The binder covers a patch of strands and loops on UPF0235 protein Arcve_1935 from Archaeoglobales, including a loop that presents a tryptophan between a glutamate and an arginine. All structures and binding effects here are computed rather than measured, and may be mistaken.

Target sequence: MKIRDAIKAASNGVYISIEVTPNSKQSCVYGYNEWRKSIAVRVKAPPKGGKANAEIVELFSKIFRKKVEIVKGHTSSQKVIFVHSASPQEVESLLVKSLEK

Starting 71-residue minibinder: SREERREAMIEELNPKLDAILRLERQGAPKERLRRLIRELYEQGRRSPALSPEDIRAFGRSLMDLFRRVDQ

The predicted pose of the binder on its target:
């Protein structure tokens, strides 16, 4: 699984490329999109109104136990999040664990 | 070069995929979405610029979208 291709290191954290499916029954990480090199994510919120973005930040903040913000793609299904104070190895490990649930 | 042609095809295909995703979020009719997904897959599959591995990854991405549209 080439999940590492979705992760880019930065000096104070990591960027993660994600693809979001709204209007789902649950809020979770569920796979990897090889074509988009993005972590596949479901959220319960509808695509409009900013609620999906808030749910994404909440979901990933819980997974990583770190501050998370959306830095690109606020109105797109293709988004980039930034995870503060995290290493690529730490993030990859926790994402793999989330997918094995 | 081959890599330049590959990148150009990806740059052509991805905006079309993004447009289908936008239509889905806007509630476009399911049959319209299915047709657009099929047409986009055929465009990618027929491209001489994409490797078999590229076509498989592209196909999986479109199949995931197709399954979602079917629900």
């Amino acid at each position: 699984m080439k999940i590492r291709d979705a992760i880019k290191a930065a000096s104070n954290g990591v960027y993660i490329s994600i693809e979001v499916t709204p209007n789902s029954k649950q809020s979770c990480v569920y796979g990897y999109n090889e074509w988009r090199k993005s972590i596949a994510v479901r959220v319960k919120a509808p695509p409009k109104g900013g609620k999906a973005n808030a749910e994404i930040v909440e979901l990933f903040s819980k997974i990583f136990r770190k501050k998370v913000e959306i830095v690109k793609g606020h109105t797109s299904s293709q988004k980039v999040i930034f995870v503060h104070s995290a290493s690529p190895q730490e993030v990859e490990s926790l994402l793999v664990k989330s997918l094995e649930k | 070069s081959r890599e330049e042609r590959r990148e150009a095809m990806i740059e052509e295909l991805n905006p079309k995929l993004d447009a289908i995703l936008r239509l889905e979020r806007q509630g476009a009719p399911k049959e319209r979405l299915r047709r657009l997904i099929r047409e986009l897959y055929e465009q990618g599959r027929r491209s001489p610029a994409l490797s078999p591995e590229d076509i498989r990854a592209f196909g999986r991405s479109l199949m995931d979208l197709f399954r979602r549209v079917d629900q």

The binder meets this surface mainly with helices 1 and 3. Its Ile10, Leu13, Asn14, Leu50, Ala57 and Phe58 surround target Trp35, while its Asp18 and Arg60 form salt bridges with target Arg36 and Glu34, respectively. Every swap is made in the binder, and each variant is built on and compared with the baseline, the best design so far.

## Variant 1

Ser61→Arg replaces a helix 3 serine that hydrogen-bonds to target Asn33. The predicted verdict on binding is much worse. No reliable bound arrangement emerges, possibly because a long, positive side chain is poorly suited to a site near target Arg36. The starting design remains the baseline.

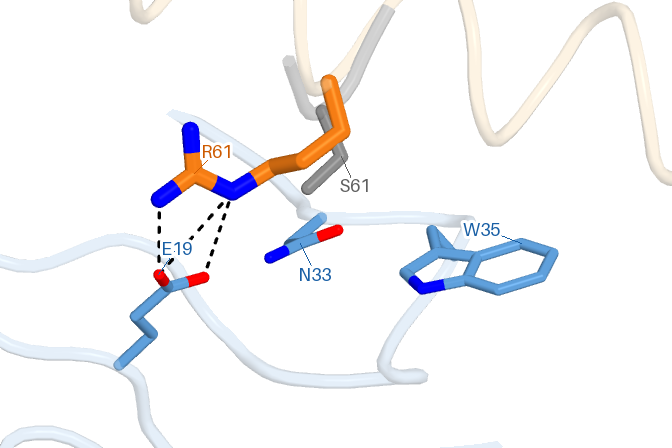
Ser61→Arg, with the old side chain gray, the new one orange, and target Glu19, Asn33 and Trp35 blue. Only one of the repeated predictions is pictured each time, with dashes for its possible hydrogen bonds; the text follows the consensus of the predictions, so the two can differ.

## Variant 2

Ser61→Tyr puts an aromatic ring in place of the same partner of target Asn33. Against the baseline, it is predicted to leave binding about unchanged. The tyrosine hydrogen-bonds to target Glu19 and lies against target Glu19, Asn33, Trp35 and Arg36. Changes elsewhere may offset these gains: binder Asn14, Arg25 and Arg68 each lose an interaction, and binder Arg6 approaches the like-charged target Lys37. The swap is not kept.

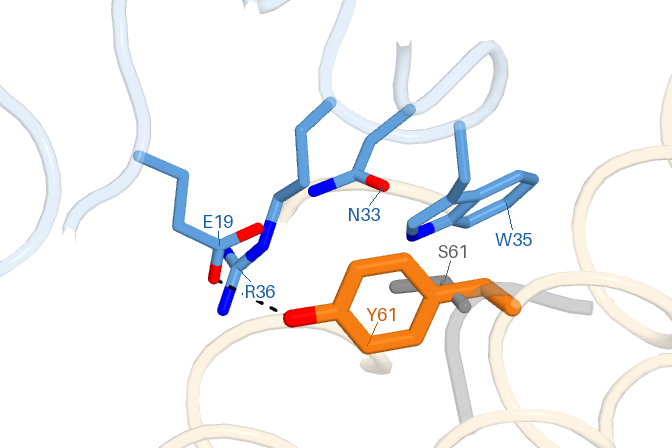
Ser61→Tyr beside target Glu19, Asn33, Trp35 and Arg36.

## Variant 3

Pro15→Arg + Glu24→Tyr + Ile55→Lys + Ser61→Tyr alters helices 1 and 3. Of the old residues, only the serine has a steady partner, target Asn33. This variant is computed to bind far more strongly and becomes the baseline.

Binder Tyr61 repeats its contacts from variant 2. Binder Asp64 now hydrogen-bonds to target Tyr30, and binder Arg68 gains packing and a salt bridge with target Glu19. Binder Tyr24 grazes target Pro22, while the new arginine and lysine make no lasting contact. Removing a proline may regularize helix 1 and let the tyrosine's contacts pay off, but no single swap can be credited.

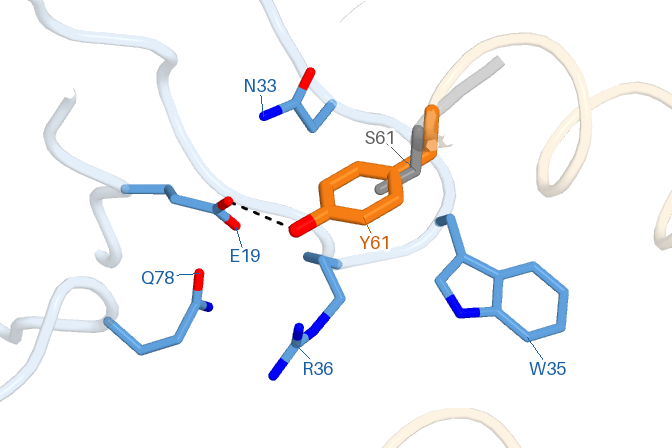
Ser61→Tyr among target Glu19, Asn33, Trp35, Arg36 and Gln78.

## Variant 4

Asp64→Tyr enlarges a helix 3 residue that touches and hydrogen-bonds to target Tyr30. Predicted binding worsens sharply, and the baseline stands. The ring reaches target Glu19, Tyr30 and Asn33 and hydrogen-bonds to target Thr21, but the original hydrogen bond disappears, as does the packing of binder Arg68 against target Glu19. The added bulk may displace better interactions than it supplies.

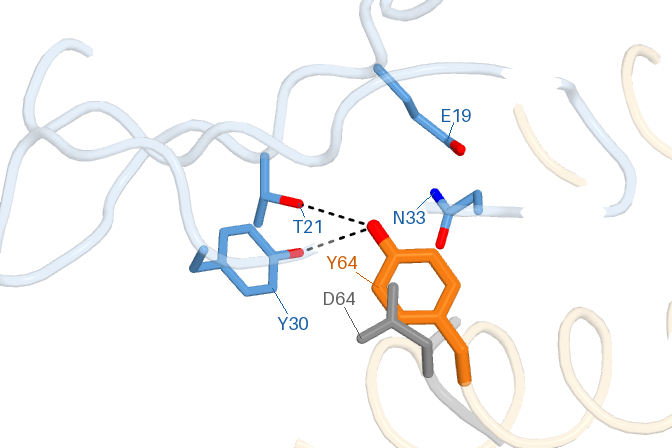
Asp64→Tyr with target Glu19, Thr21, Tyr30 and Asn33.

## Variant 5

Asp18→Ala + Leu21→Val + Leu50→Phe + Phe58→Trp removes the salt bridge to target Arg36, shortens a lightly engaged helix 1 leucine, and enlarges loop and helix 3 residues touching target Trp35. The set is expected to make a far poorer binder and is dropped. The complex cannot be modelled confidently, perhaps because lost charge pairing combines with crowding around the target tryptophan.

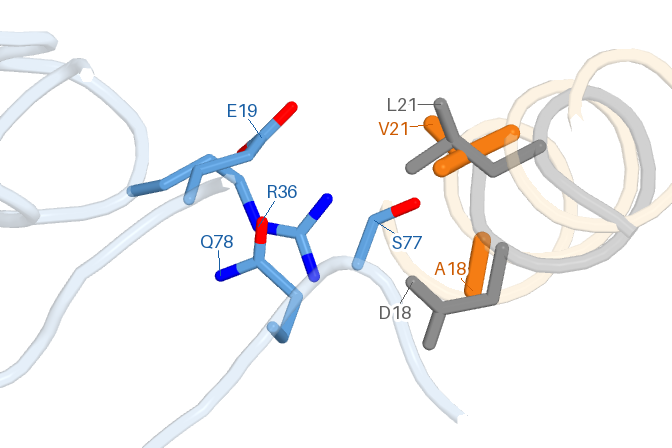
Leu21→Val + Asp18→Ala laid onto the baseline pose, with target Glu19, Arg36, Ser77 and Gln78.

## Variant 6

Leu50→Asp + Phe58→Glu + Tyr61→Arg + Arg68→Lys replaces side chains resting on target Trp35, along with the arginine that engages target Glu19 and Thr21. This variant is predicted to bind far more weakly and is discarded. Its placement is uncertain. Acids are probably poor substitutes for hydrophobic packing around an indole ring, though the other swaps may contribute.

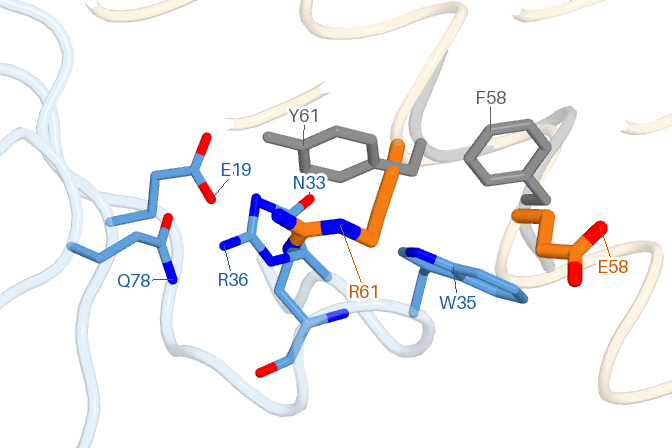
Tyr61→Arg + Phe58→Glu laid onto the baseline pose, with target Glu19, Asn33, Trp35 and Arg36.

## Variant 7

Tyr61→Gln removes the ring spanning target Glu19, Asn33, Trp35 and Arg36. The computed verdict is a large loss of binding, so tyrosine stays. Glutamine hydrogen-bonds to target Asn33 and touches target Trp35, but misses the ring's other partners. Binder Asp64 also loses its hydrogen bond to target Tyr30, suggesting that the ring helps seat neighboring residues.

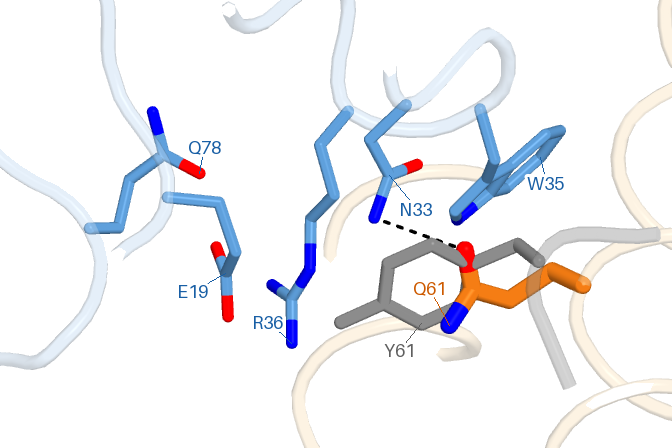
Tyr61→Gln with target Glu19, Asn33, Trp35 and Arg36.

## Variant 8

Asp18→Asn neutralizes the helix 1 acid paired with target Arg36. Against the baseline, it is predicted to give a much poorer binder and is not kept. The salt bridge becomes a hydrogen bond. Binder Leu17 gains contact with that arginine, but binder Leu50 leaves target Trp35 and binder Asp64 loses its hydrogen bond. Since the swap nearly preserves shape, the charge probably matters.

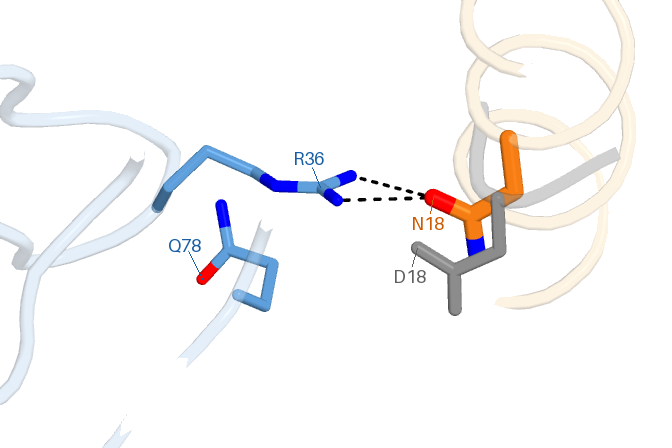
Asp18→Asn beside target Arg36 and Gln78.

## Variant 9

Asn14→Trp + Phe58→Val + Tyr61→Arg + Asp64→Val changes the packing around target Trp35 and replaces hydrogen-bond partners of target Trp35, Glu19 and Tyr30. The variant is modelled as binding far more weakly and is set aside. No dependable pose is found, plausibly because both contacting helices lose their fit at once.

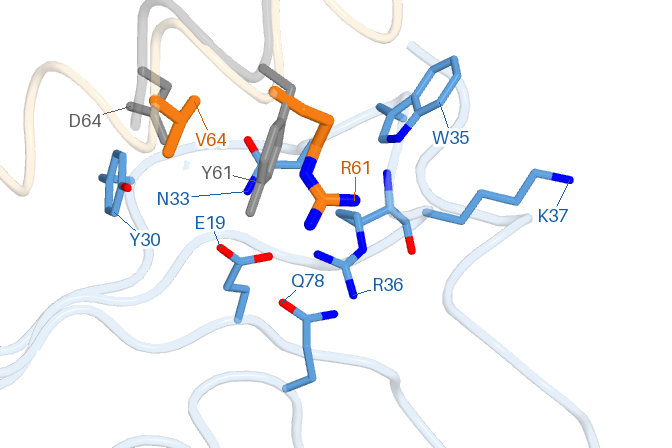
Tyr61→Arg + Asp64→Val laid onto the baseline pose, with target Glu19, Tyr30, Asn33, Trp35 and Arg36.

## Variant 10

Arg25→Asn shortens a helix 1 residue that rests on target Pro47 and hydrogen-bonds to the backbone of target Pro47 and Thr75. Predicted binding improves, and this variant becomes the baseline. Asparagine keeps the proline contact and hydrogen-bonds to target Ser77, against which binder Leu21 now settles. The shorter side chain may let this end of the helix fit more closely, outweighing a lost salt bridge between binder Glu53 and target Lys2.

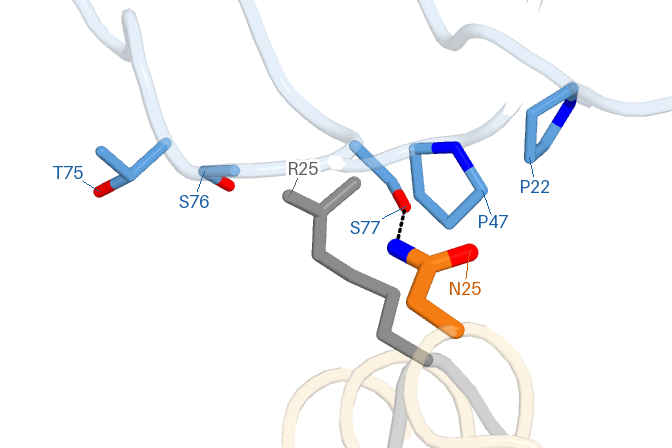
Arg25→Asn with target Pro22, Pro47, Thr75, Ser76 and Ser77.

## Variant 11

Leu13→Val trims a helix 1 residue touching target Trp35. It is expected to leave binding essentially unchanged, and the baseline keeps leucine. Valine still reaches the ring, so a smaller hydrophobic side chain appears sufficient.

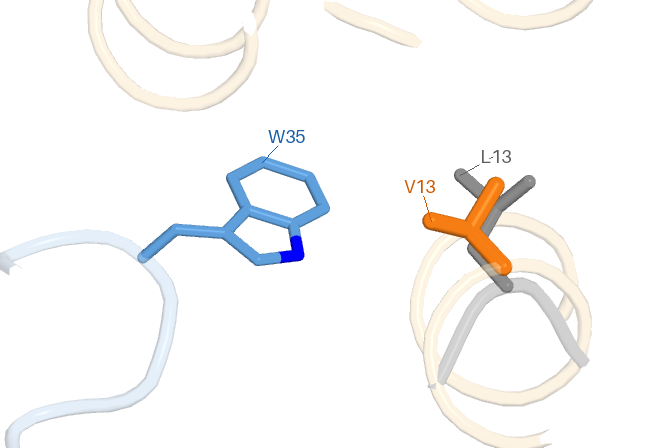
Leu13→Val beside target Trp35.

## Variant 12

Leu21→Glu + Lys55→Ile + Tyr61→Asn + Asp64→Gln replaces the leucine on target Ser77, a lysine without a steady partner, and the residues hydrogen-bonded to target Glu19 and Tyr30. This variant is computed to bind much more weakly and is dropped. Binder Glu21 hydrogen-bonds to target Ser77, while binder Asn25 ceases to. Binder Asn61 reaches only target Asn33 and Trp35, and binder Gln64 merely brushes target Asn33. The new polar contacts apparently cannot replace those lost.

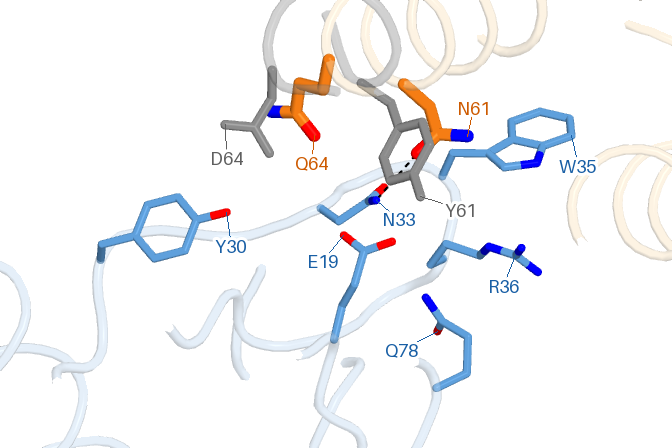
Tyr61→Asn + Asp64→Gln with target Glu19, Tyr30, Asn33, Trp35 and Arg36.

## Variant 13

Ala57→Asp + Phe58→Met + Tyr61→Arg + Arg68→Lys remodels the helix 3 face whose partners include target Glu34, Trp35, Glu19 and Thr21. The predicted verdict is far worse binding, and the baseline holds. No trustworthy complex results. Repulsion between the new aspartate and target Glu34 may contribute, although every variant with binder Arg61 has fared similarly.

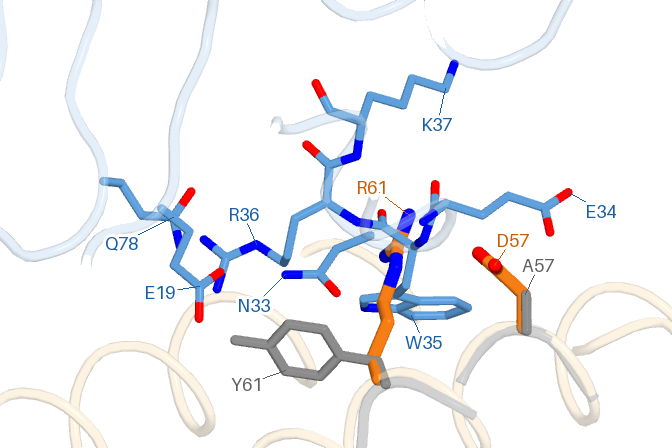
Tyr61→Arg + Ala57→Asp laid onto the baseline pose, with target Glu19, Asn33, Glu34, Trp35 and Arg36.

## Variant 14

Leu13→Val + Asn14→Val + Asp18→Tyr + Asp54→Tyr changes helix 1 partners of target Trp35 and Arg36, plus a helix 3 acid that skims the tryptophan. The combination is predicted to make a far poorer binder and is discarded. Its pose is unresolved. Because Leu13→Val is tolerated alone, the other swaps are likelier causes, particularly the loss of charge at binder position 18.

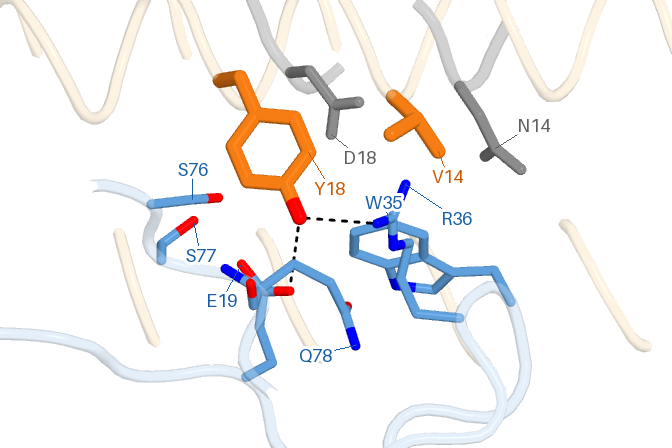
Asp18→Tyr + Asn14→Val with target Glu19, Trp35, Arg36 and Gln78.

## Variant 15

Leu21→Val shortens the helix 1 side chain lying against target Ser77. This variant is expected to bind far more weakly, so leucine stays. Valine only grazes target Glu19 and Ser77. Binder Tyr24 also loses its packing with target Pro22, and binder Asn25 its hydrogen bond to target Ser77. Leucine's reach, or its greater preference for helices, may hold this region in place.

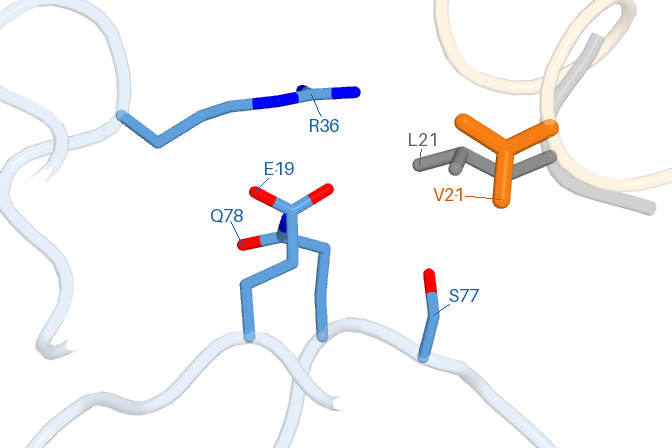
Leu21→Val with target Glu19, Arg36, Ser77 and Gln78.

## Variant 16

Tyr61→Gln again removes the ring spanning target Glu19, Asn33, Trp35 and Arg36, now with binder Asn25 present. Modelled binding worsens greatly, and tyrosine is retained. Glutamine makes the same limited contacts as before, while binder Leu21, Tyr24 and Asn25 lose interactions. The ring therefore seems to support the seating of helix 1 as well.

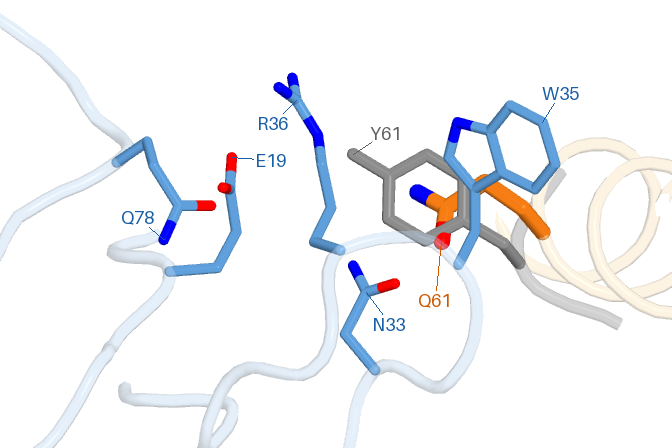
Tyr61→Gln among target Glu19, Asn33, Trp35, Arg36 and Gln78.

## Variant 17

Ile10→Thr makes a helix 1 neighbor of target Trp35 smaller and more polar. Against the baseline, it is predicted to leave binding about the same and is not adopted. Threonine still touches the ring, probably because its branched shape preserves enough nonpolar surface.

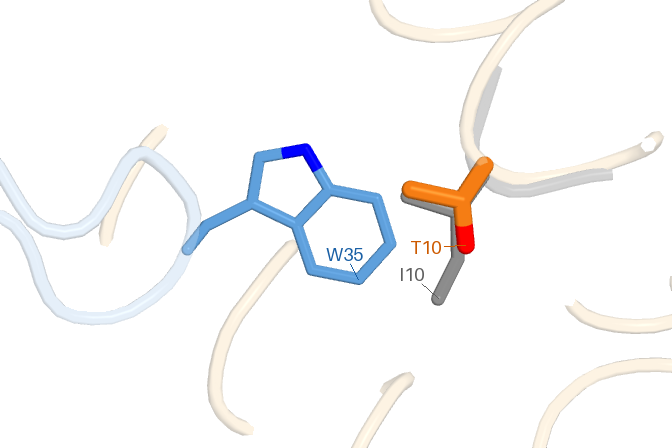
Ile10→Thr beside target Trp35.

## The best design and what the target favors

The best design is variant 10, which carries Pro15→Arg + Glu24→Tyr + Arg25→Asn + Ile55→Lys + Ser61→Tyr. It is predicted to bind far better than the start, with a confidently modelled interface.

Final sequence: SREERREAMIEELNRKLDAILRLYNQGAPKERLRRLIRELYEQGRRSPALSPEDKRAFGRYLMDLFRRVDQ

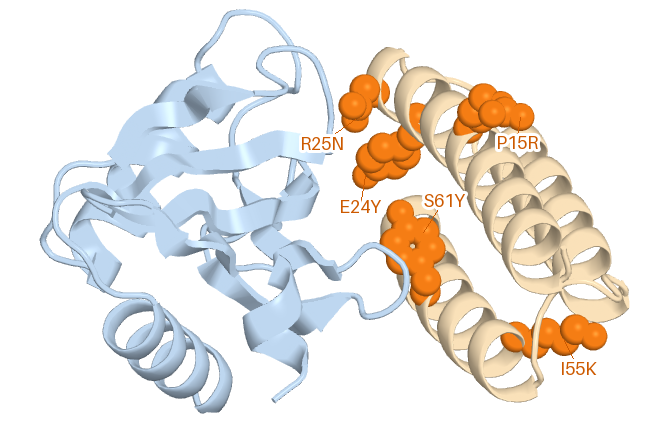
The final complex, with the target pale blue, the binder pale orange, and side chains that differ from the start as orange spheres.

The predictions favor a largely hydrophobic cradle for target Trp35, formed by binder positions 10, 13, 50 and 58, with a hydrogen bond from binder Asn14. Threonine at 10 or valine at 13 is tolerated. Complementary charges flank the cradle: binder Asp18 pairs with target Arg36, where a neutral amide falls well short, and binder Arg60, never varied, pairs with target Glu34.

On binder helix 3, the favored arrangement has Tyr61 bridging target Glu19 and the tryptophan loop, although introducing it alone brings no gain. It is accompanied by binder Asp64 on target Tyr30 and binder Arg68 on target Glu19 and Thr21. On helix 1, leucine at 21 and a short amide at 25 suit the surface around target Ser77.

The predictions argue against arginine or glutamine at binder position 61, tyrosine at 64, valine at 21 and loss of the negative charge at 18. Acids at 50, 57 and 58 also appear unfavorable, though that evidence comes only from combined swaps.